Interviewer: What is the target, and where does the binder sit?

Designer: It is an RNA-binding protein from Gammaproteobacteria, possibly a single domain of it. The binder, a nanobody, faces helical residues E30, L33, A34, D37, T41 and D67 to L69, strand residues A71 and E72, and loop residues D70, R85 and P88. All structures and binding effects here are computed, not measured.

Interviewer: Numbering runs sequentially along each chain. The target sequence is: MLDKKQKRHLKARAHPLRPVVLTGQLGLTEAVLAEIDRALTAHELIKVRINAEDRQARREMAQQICDRLDAELVQILGHVATLYRENPEE

The starting nanobody is: QVQLVESGGGVVQTGDSLMLSCTVSGHSLSRYPAGWFRQTPRKQREFVAAISWSGRSAIYGNSVKGRFTVSRDNAKNMVYLRMNSLKPEDTAVYFCAVPGETYILTPAEEEYDYWGQGTQVTVSS

Each variant is compared with the parent, the best design so far. What about R31K with S54A in the binder?

Designer: R31, in CDR1, hydrogen-bonds to the target's E86 backbone and rests against P88. S54, in CDR2, hydrogen-bonds to the target's D70 through both backbone and side chain. The pair is expected to hurt badly, and no reliable binding pose emerges. Alanine's missing hydroxyl may matter, but so may the loss of arginine.

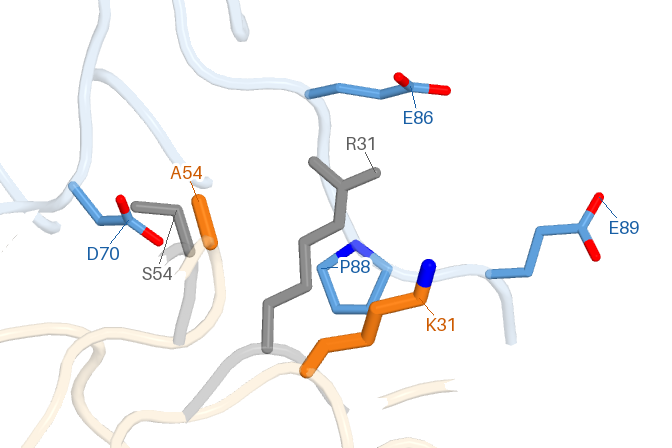
Binder replacements R31K and S54A near target D70, E86 and P88, with old side chains gray, new ones orange and target residues blue. In every panel, a dashed line is a polar contact in that particular model; the text goes by what most predictions agree on, which may be fewer bonds.

Interviewer: And S57R with L105N?

Designer: The binder's S57 lies against target D67. Its L105, in CDR3, leans on target R68 and holds it through backbone hydrogen bonds. The variant is predicted to destabilize the complex greatly, leaving its placement uncertain. Arginine could be too bulky, or asparagine too polar to replace leucine's packing.

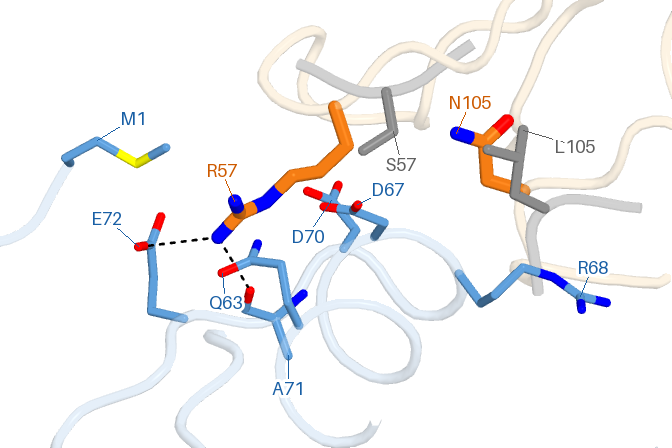
S57R and L105N near target D67, R68 and D70.

Interviewer: Suppose S57R comes with S30V, R31N and L105I.

Designer: Binder S30 only grazes target P88, while the others meet E86, P88, D67 and R68 as described. This set is expected to hurt severely, with no dependable pose. Isoleucine keeps position 105 hydrophobic, but with so many replacements its own effect is hidden.

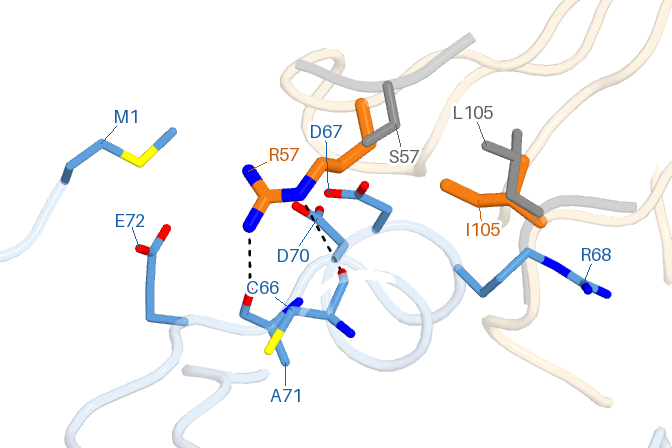
S57R and L105I near target D67, R68 and D70.

Interviewer: How do S54Y, T102N, I104Q and L105D fare?

Designer: Besides S54 on target D70 and L105 on R68, these involve binder T102, which brushes target D37, and I104, which nestles among L33, A34, D37 and L69. They are predicted to destabilize the complex sharply, and the binder finds no convincing position. Offering polar groups to a largely hydrophobic patch is one plausible cost.

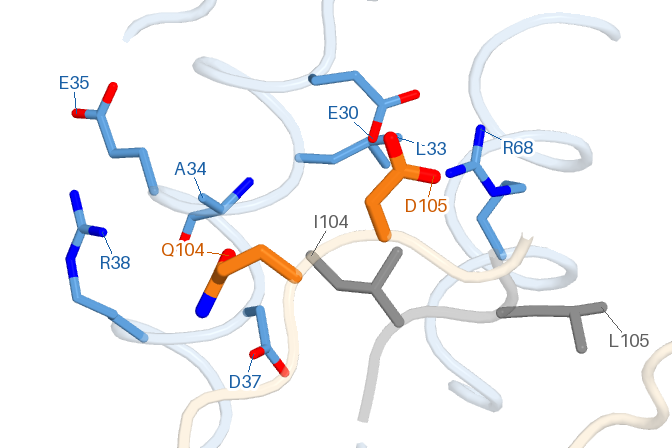
I104Q and L105D, laid onto the parent's pose, near target L33, A34, D37 and R68.

Interviewer: What about R31N with I104Y?

Designer: R31 reaches target E86 and P88, and I104 covers the patch around L33 and L69. The pair is expected to hurt, though less than the preceding variants. The pose is again unreliable, so I can't separate the shorter side chain at 31 from the larger one at 104.

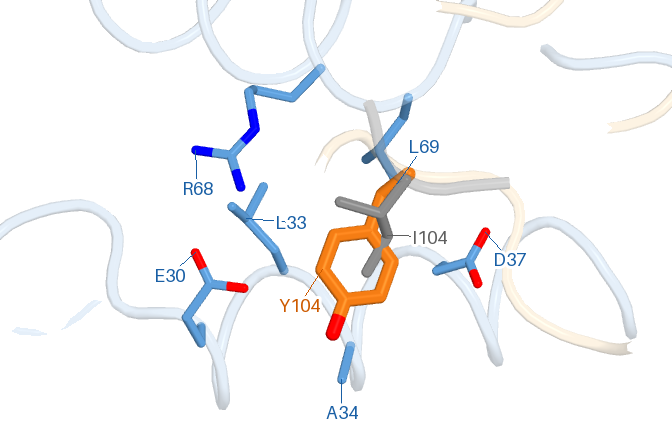
I104Y near target L33, A34, D37 and L69.

Interviewer: And T102N with I104D?

Designer: Both original residues touch target D37, T102 only lightly, and I104 also meets L33, A34 and L69. The variant is predicted to destabilize the complex heavily, with no trustworthy pose. Aspartate would bring a negative charge beside D37 and strip away hydrophobic surface, which seems the likelier problem.

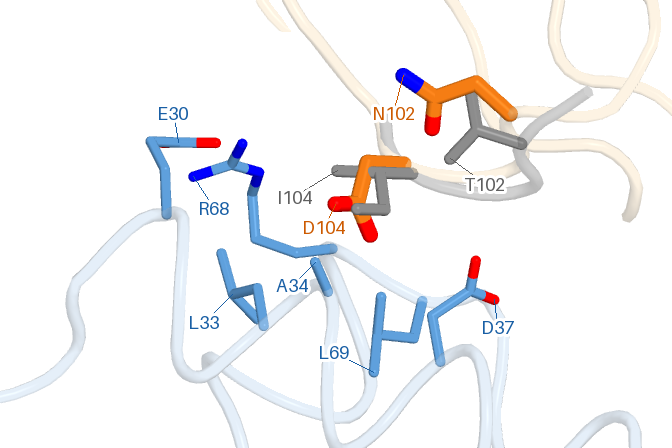
I104D and T102N, laid onto the parent's pose, near target L33, D37 and L69.

Interviewer: Take S57L, T102N, Y103R and I104F together.

Designer: The binder's Y103 lies against target R85, with S57 at D67, T102 at D37 and I104 on its patch. The combination is expected to hurt a great deal, and its docking is unresolved. Arginine at 103 might repel R85, although any of the others could contribute.

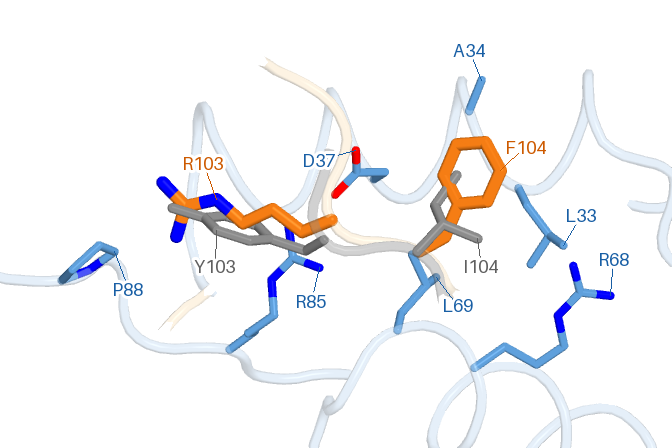
I104F and Y103R near target L33, D37, L69 and R85.

Interviewer: What if I104F is paired with R31N?

Designer: That changes the side chains facing the target's L33 patch and its E86 and P88. It is predicted to destabilize the complex strongly, without a credible pose. With the same R31N, tyrosine fares less poorly than phenylalanine, so hydrophobicity alone probably isn't enough at 104.

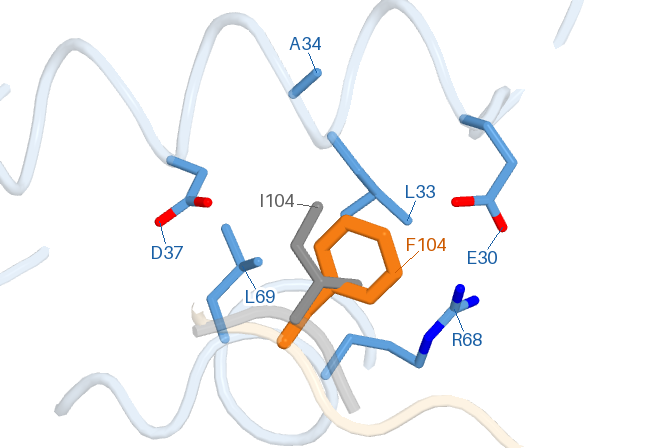
I104F near target L33, A34, D37 and L69.

Interviewer: What does S52T do?

Designer: Binder S52, in CDR2, sits against target D70. This replacement is expected to help, and the variant becomes the parent. T52 keeps that contact, while binder R56 now also packs against D70, S57 hydrogen-bonds to the D67 backbone, and S30 settles onto P88. Threonine retains the hydroxyl and adds a methyl group, which may steady the loop.

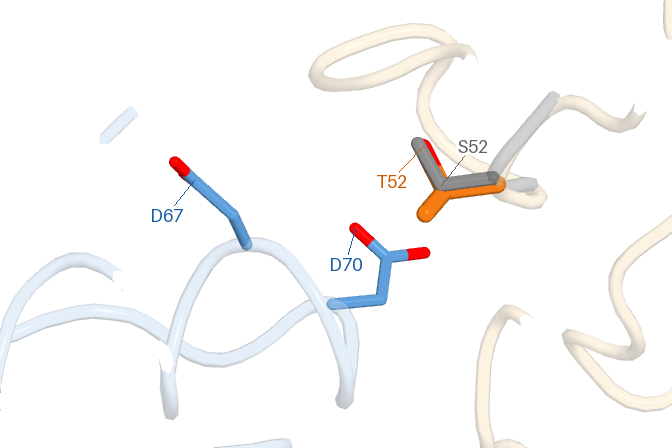
S52T near target D67 and D70.

Interviewer: And Y32G with T106S?

Designer: Binder Y32 has no lasting contact with the target, and T106 just skims R68. Together the replacements are predicted to stabilize the complex, so both carry forward. G32 stays out of contact and S106 still skims R68. Elsewhere, binder S30 loses its packing on P88, Y103 its packing on D37, and R56 a salt bridge to D67. These contacts don't explain the gain.

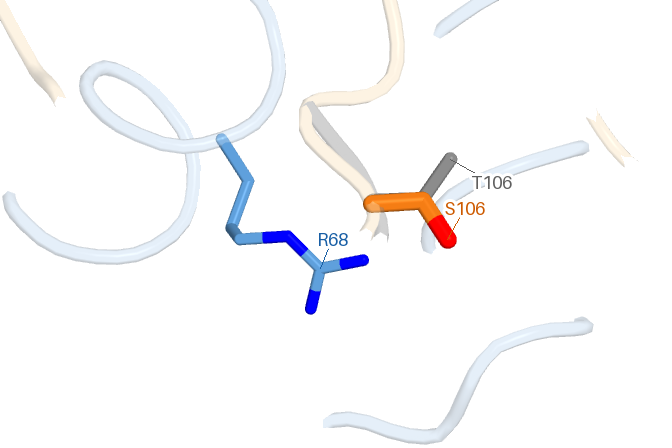
T106S beside target R68.

Interviewer: How about S57N with Y103G?

Designer: S57 touches target D67. In this parent, Y103 rests on R85 and makes a backbone hydrogen bond to D37. The pair is expected to hurt considerably. N57 keeps its contact and hydrogen-bonds to the D67 backbone. G103 retains the bond to D37 but loses R85, and binder E111 comes close to the like-charged target E30. I suspect the missing ring, since aromatic faces stack well against arginine.

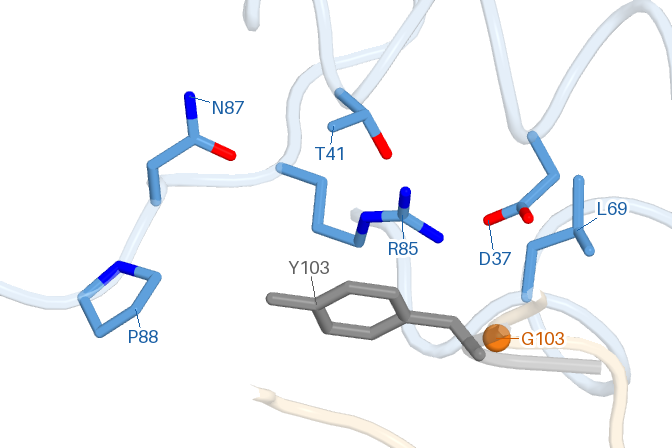
Y103G near target D37, R85 and P88.

Interviewer: And S54G with Y103F?

Designer: S54 bonds to target D70, and Y103 engages D37 and R85. Removing both hydroxyls is predicted to destabilize the complex markedly. G54 keeps only its backbone bond to D70, and neighboring binder W53 loses its own. F103 stays on R85 but lets go of D37. The thinner hydrogen bonding around both aspartates probably accounts for it.

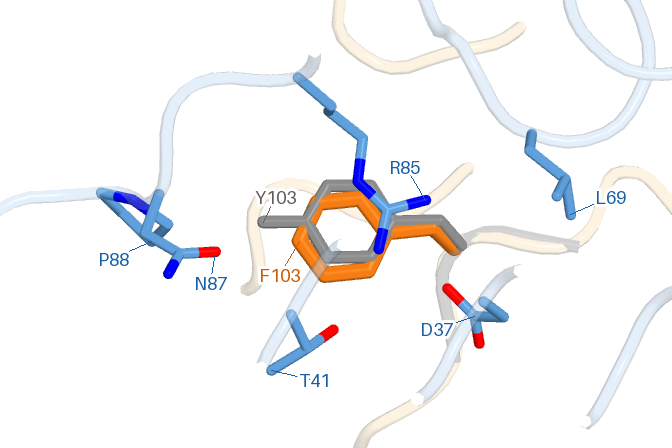
Y103F near target D37, R85 and P88.

Interviewer: What about L105V alone?

Designer: L105 has both packing and backbone hydrogen bonds with target R68. Valine is expected to hurt greatly. It scarcely reaches R68, and the backbone bonds disappear too. CDR2 contacts also shift: binder R56 trades its salt bridge with E72 for one with D67 and bonds to the C66 backbone, while S57 leaves D67. Leucine's reach, with its branch farther from the backbone, may be what holds the loop against R68.

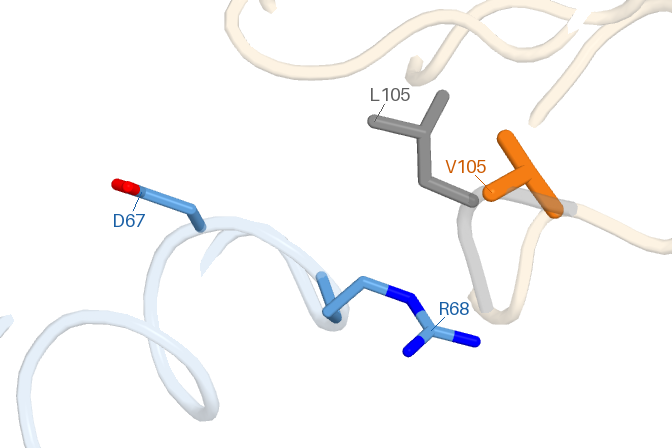
L105V near target D67 and R68.

Interviewer: Consider R31K, W53R, S54T and Y103E.

Designer: Here R31 rests on target P88, W53 and S54 hydrogen-bond to D70, and Y103 meets D37 and R85. The variant is predicted to destabilize the complex severely, and no clear pose forms. Its charges look complementary, with arginine near D70 and glutamate near R85, but they may not make up for the lost aromatic rings. Glutamate would also lie near D37.

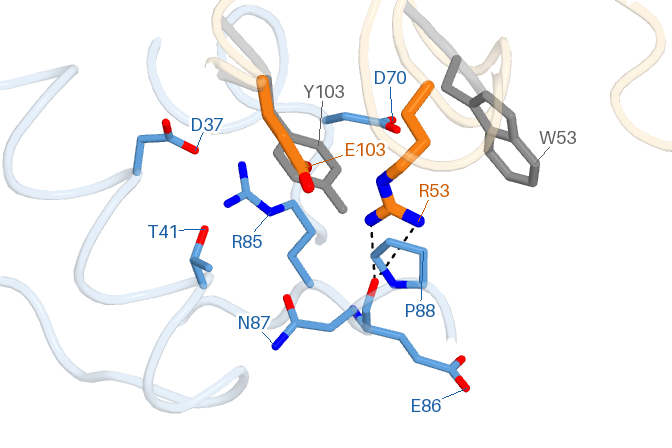
Y103E and W53R near target D37, D70 and R85.

Interviewer: What happens with S28T, S57N, E101K and E111L?

Designer: Of these binder residues, only S57 steadily touches the target, at D67. The set is expected to help, and it becomes the parent. N57 lies against D67, and the others still make no lasting contact. Removing two glutamates and adding a lysine may ease repulsion from this acidic site, though no replacement can be credited individually. The presence of N57 here also points to Y103G as the earlier liability.

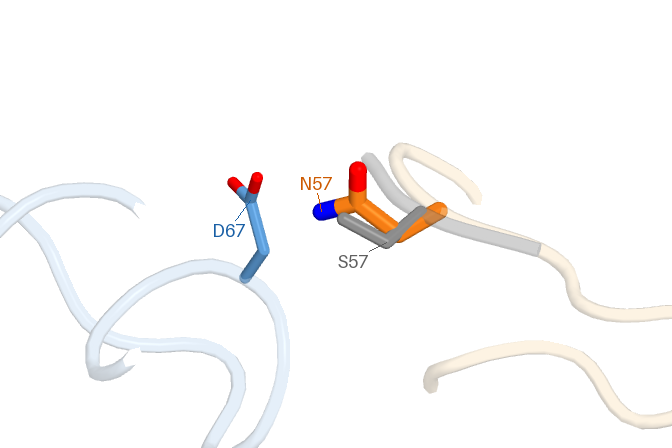
S57N beside target D67.

Interviewer: And I104Y on its own?

Designer: I104 still sits among target L33, A34, D37 and L69. Tyrosine is predicted to destabilize the complex. It touches the same residues, and new hydrogen bonds join binder S106 to E30 and the Y103 backbone to R85, but T102 loses its hydrogen bond to D37. Perhaps the broad ring fits less well and displaces the loop. More hydrogen bonds need not mean better predicted binding.

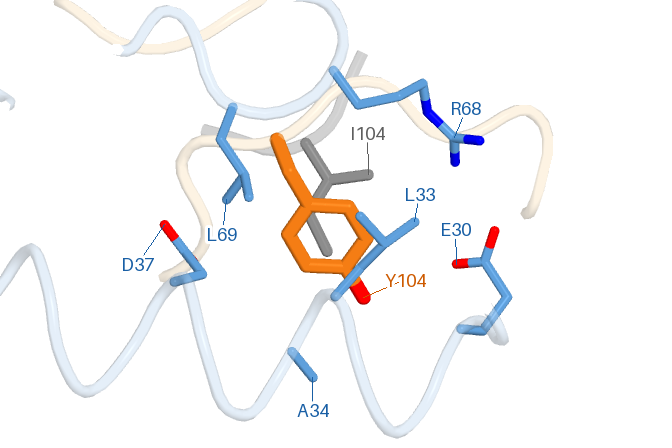
I104Y near target E30, L33, D37 and L69.

Interviewer: What about Y103F with I104V?

Designer: Y103 engages target D37 and R85, next to I104 on its patch. This pair is expected to hurt. F103 keeps both contacts and adds P88, whereas V104 holds D37 and L69 but no longer reaches L33 or A34. Valine seems too short, although Y103F may share the cost.

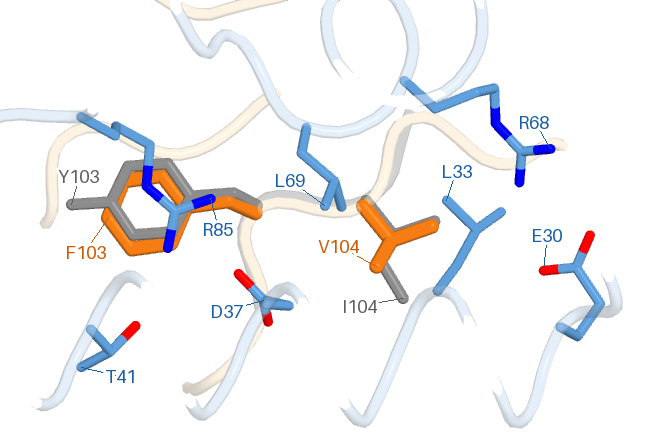
Y103F and I104V near target L33, D37, L69 and R85.

Interviewer: And R31Q, S54Y, N57Y and L105K?

Designer: The original residues contact target P88, D70, D67 and R68, respectively. These replacements are predicted to destabilize the complex greatly, leaving the binding mode undetermined. Tyrosines could crowd the CDR2 contact, and lysine would put a positive charge beside R68.

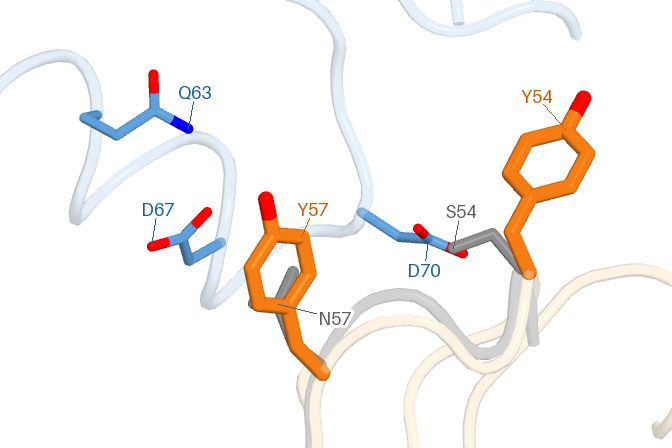
S54Y and N57Y, laid onto the parent's pose, near target D67 and D70.

Interviewer: Which design comes out best overall?

Designer: The one carrying S28T, Y32G, S52T, S57N, E101K, T106S and E111L. It has a confidently modelled interface and is expected to bind far better than the start. Its sequence is: QVQLVESGGGVVQTGDSLMLSCTVSGHTLSRGPAGWFRQTPRKQREFVAAITWSGRNAIYGNSVKGRFTVSRDNAKNMVYLRMNSLKPEDTAVYFCAVPGKTYILSPAEELYDYWGQGTQVTVSS

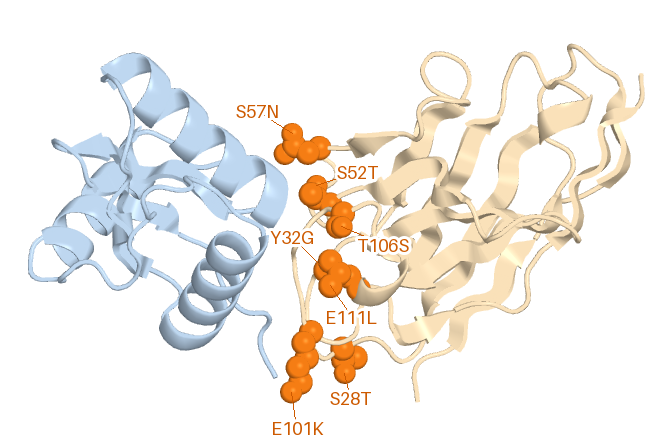
The whole final complex, with the target pale blue, the binder pale orange and side chains that differ from the start as orange spheres.

Interviewer: So what does this target want from a binder?

Designer: In CDR3, the predictions favor isoleucine at 104 for the target's L33, A34, D37 and L69, and leucine at 105 along R68. Single replacements support those choices most directly. They also favor tyrosine at 103 against R85, with its backbone and T102 hydrogen-bonding to D37.

In CDR2, they favor small polar side chains around the target's aspartates: threonine at 52 and serine at 54 by D70, and serine or asparagine at 57 by D67. The W53 backbone also bonds to D70, and R56 forms salt bridges with D70 and E72, though no variant replaces it. In CDR1, arginine at 31 rests on P88. Less negative charge at 101 and 111 may suit the site too.

The predictions discourage shortening 104 or 105, putting rings at 104, and placing polar or charged groups at either. They also argue against losing the ring at 103 or the serine at 54, and against bulky side chains at 57, though much of that evidence comes from combined replacements.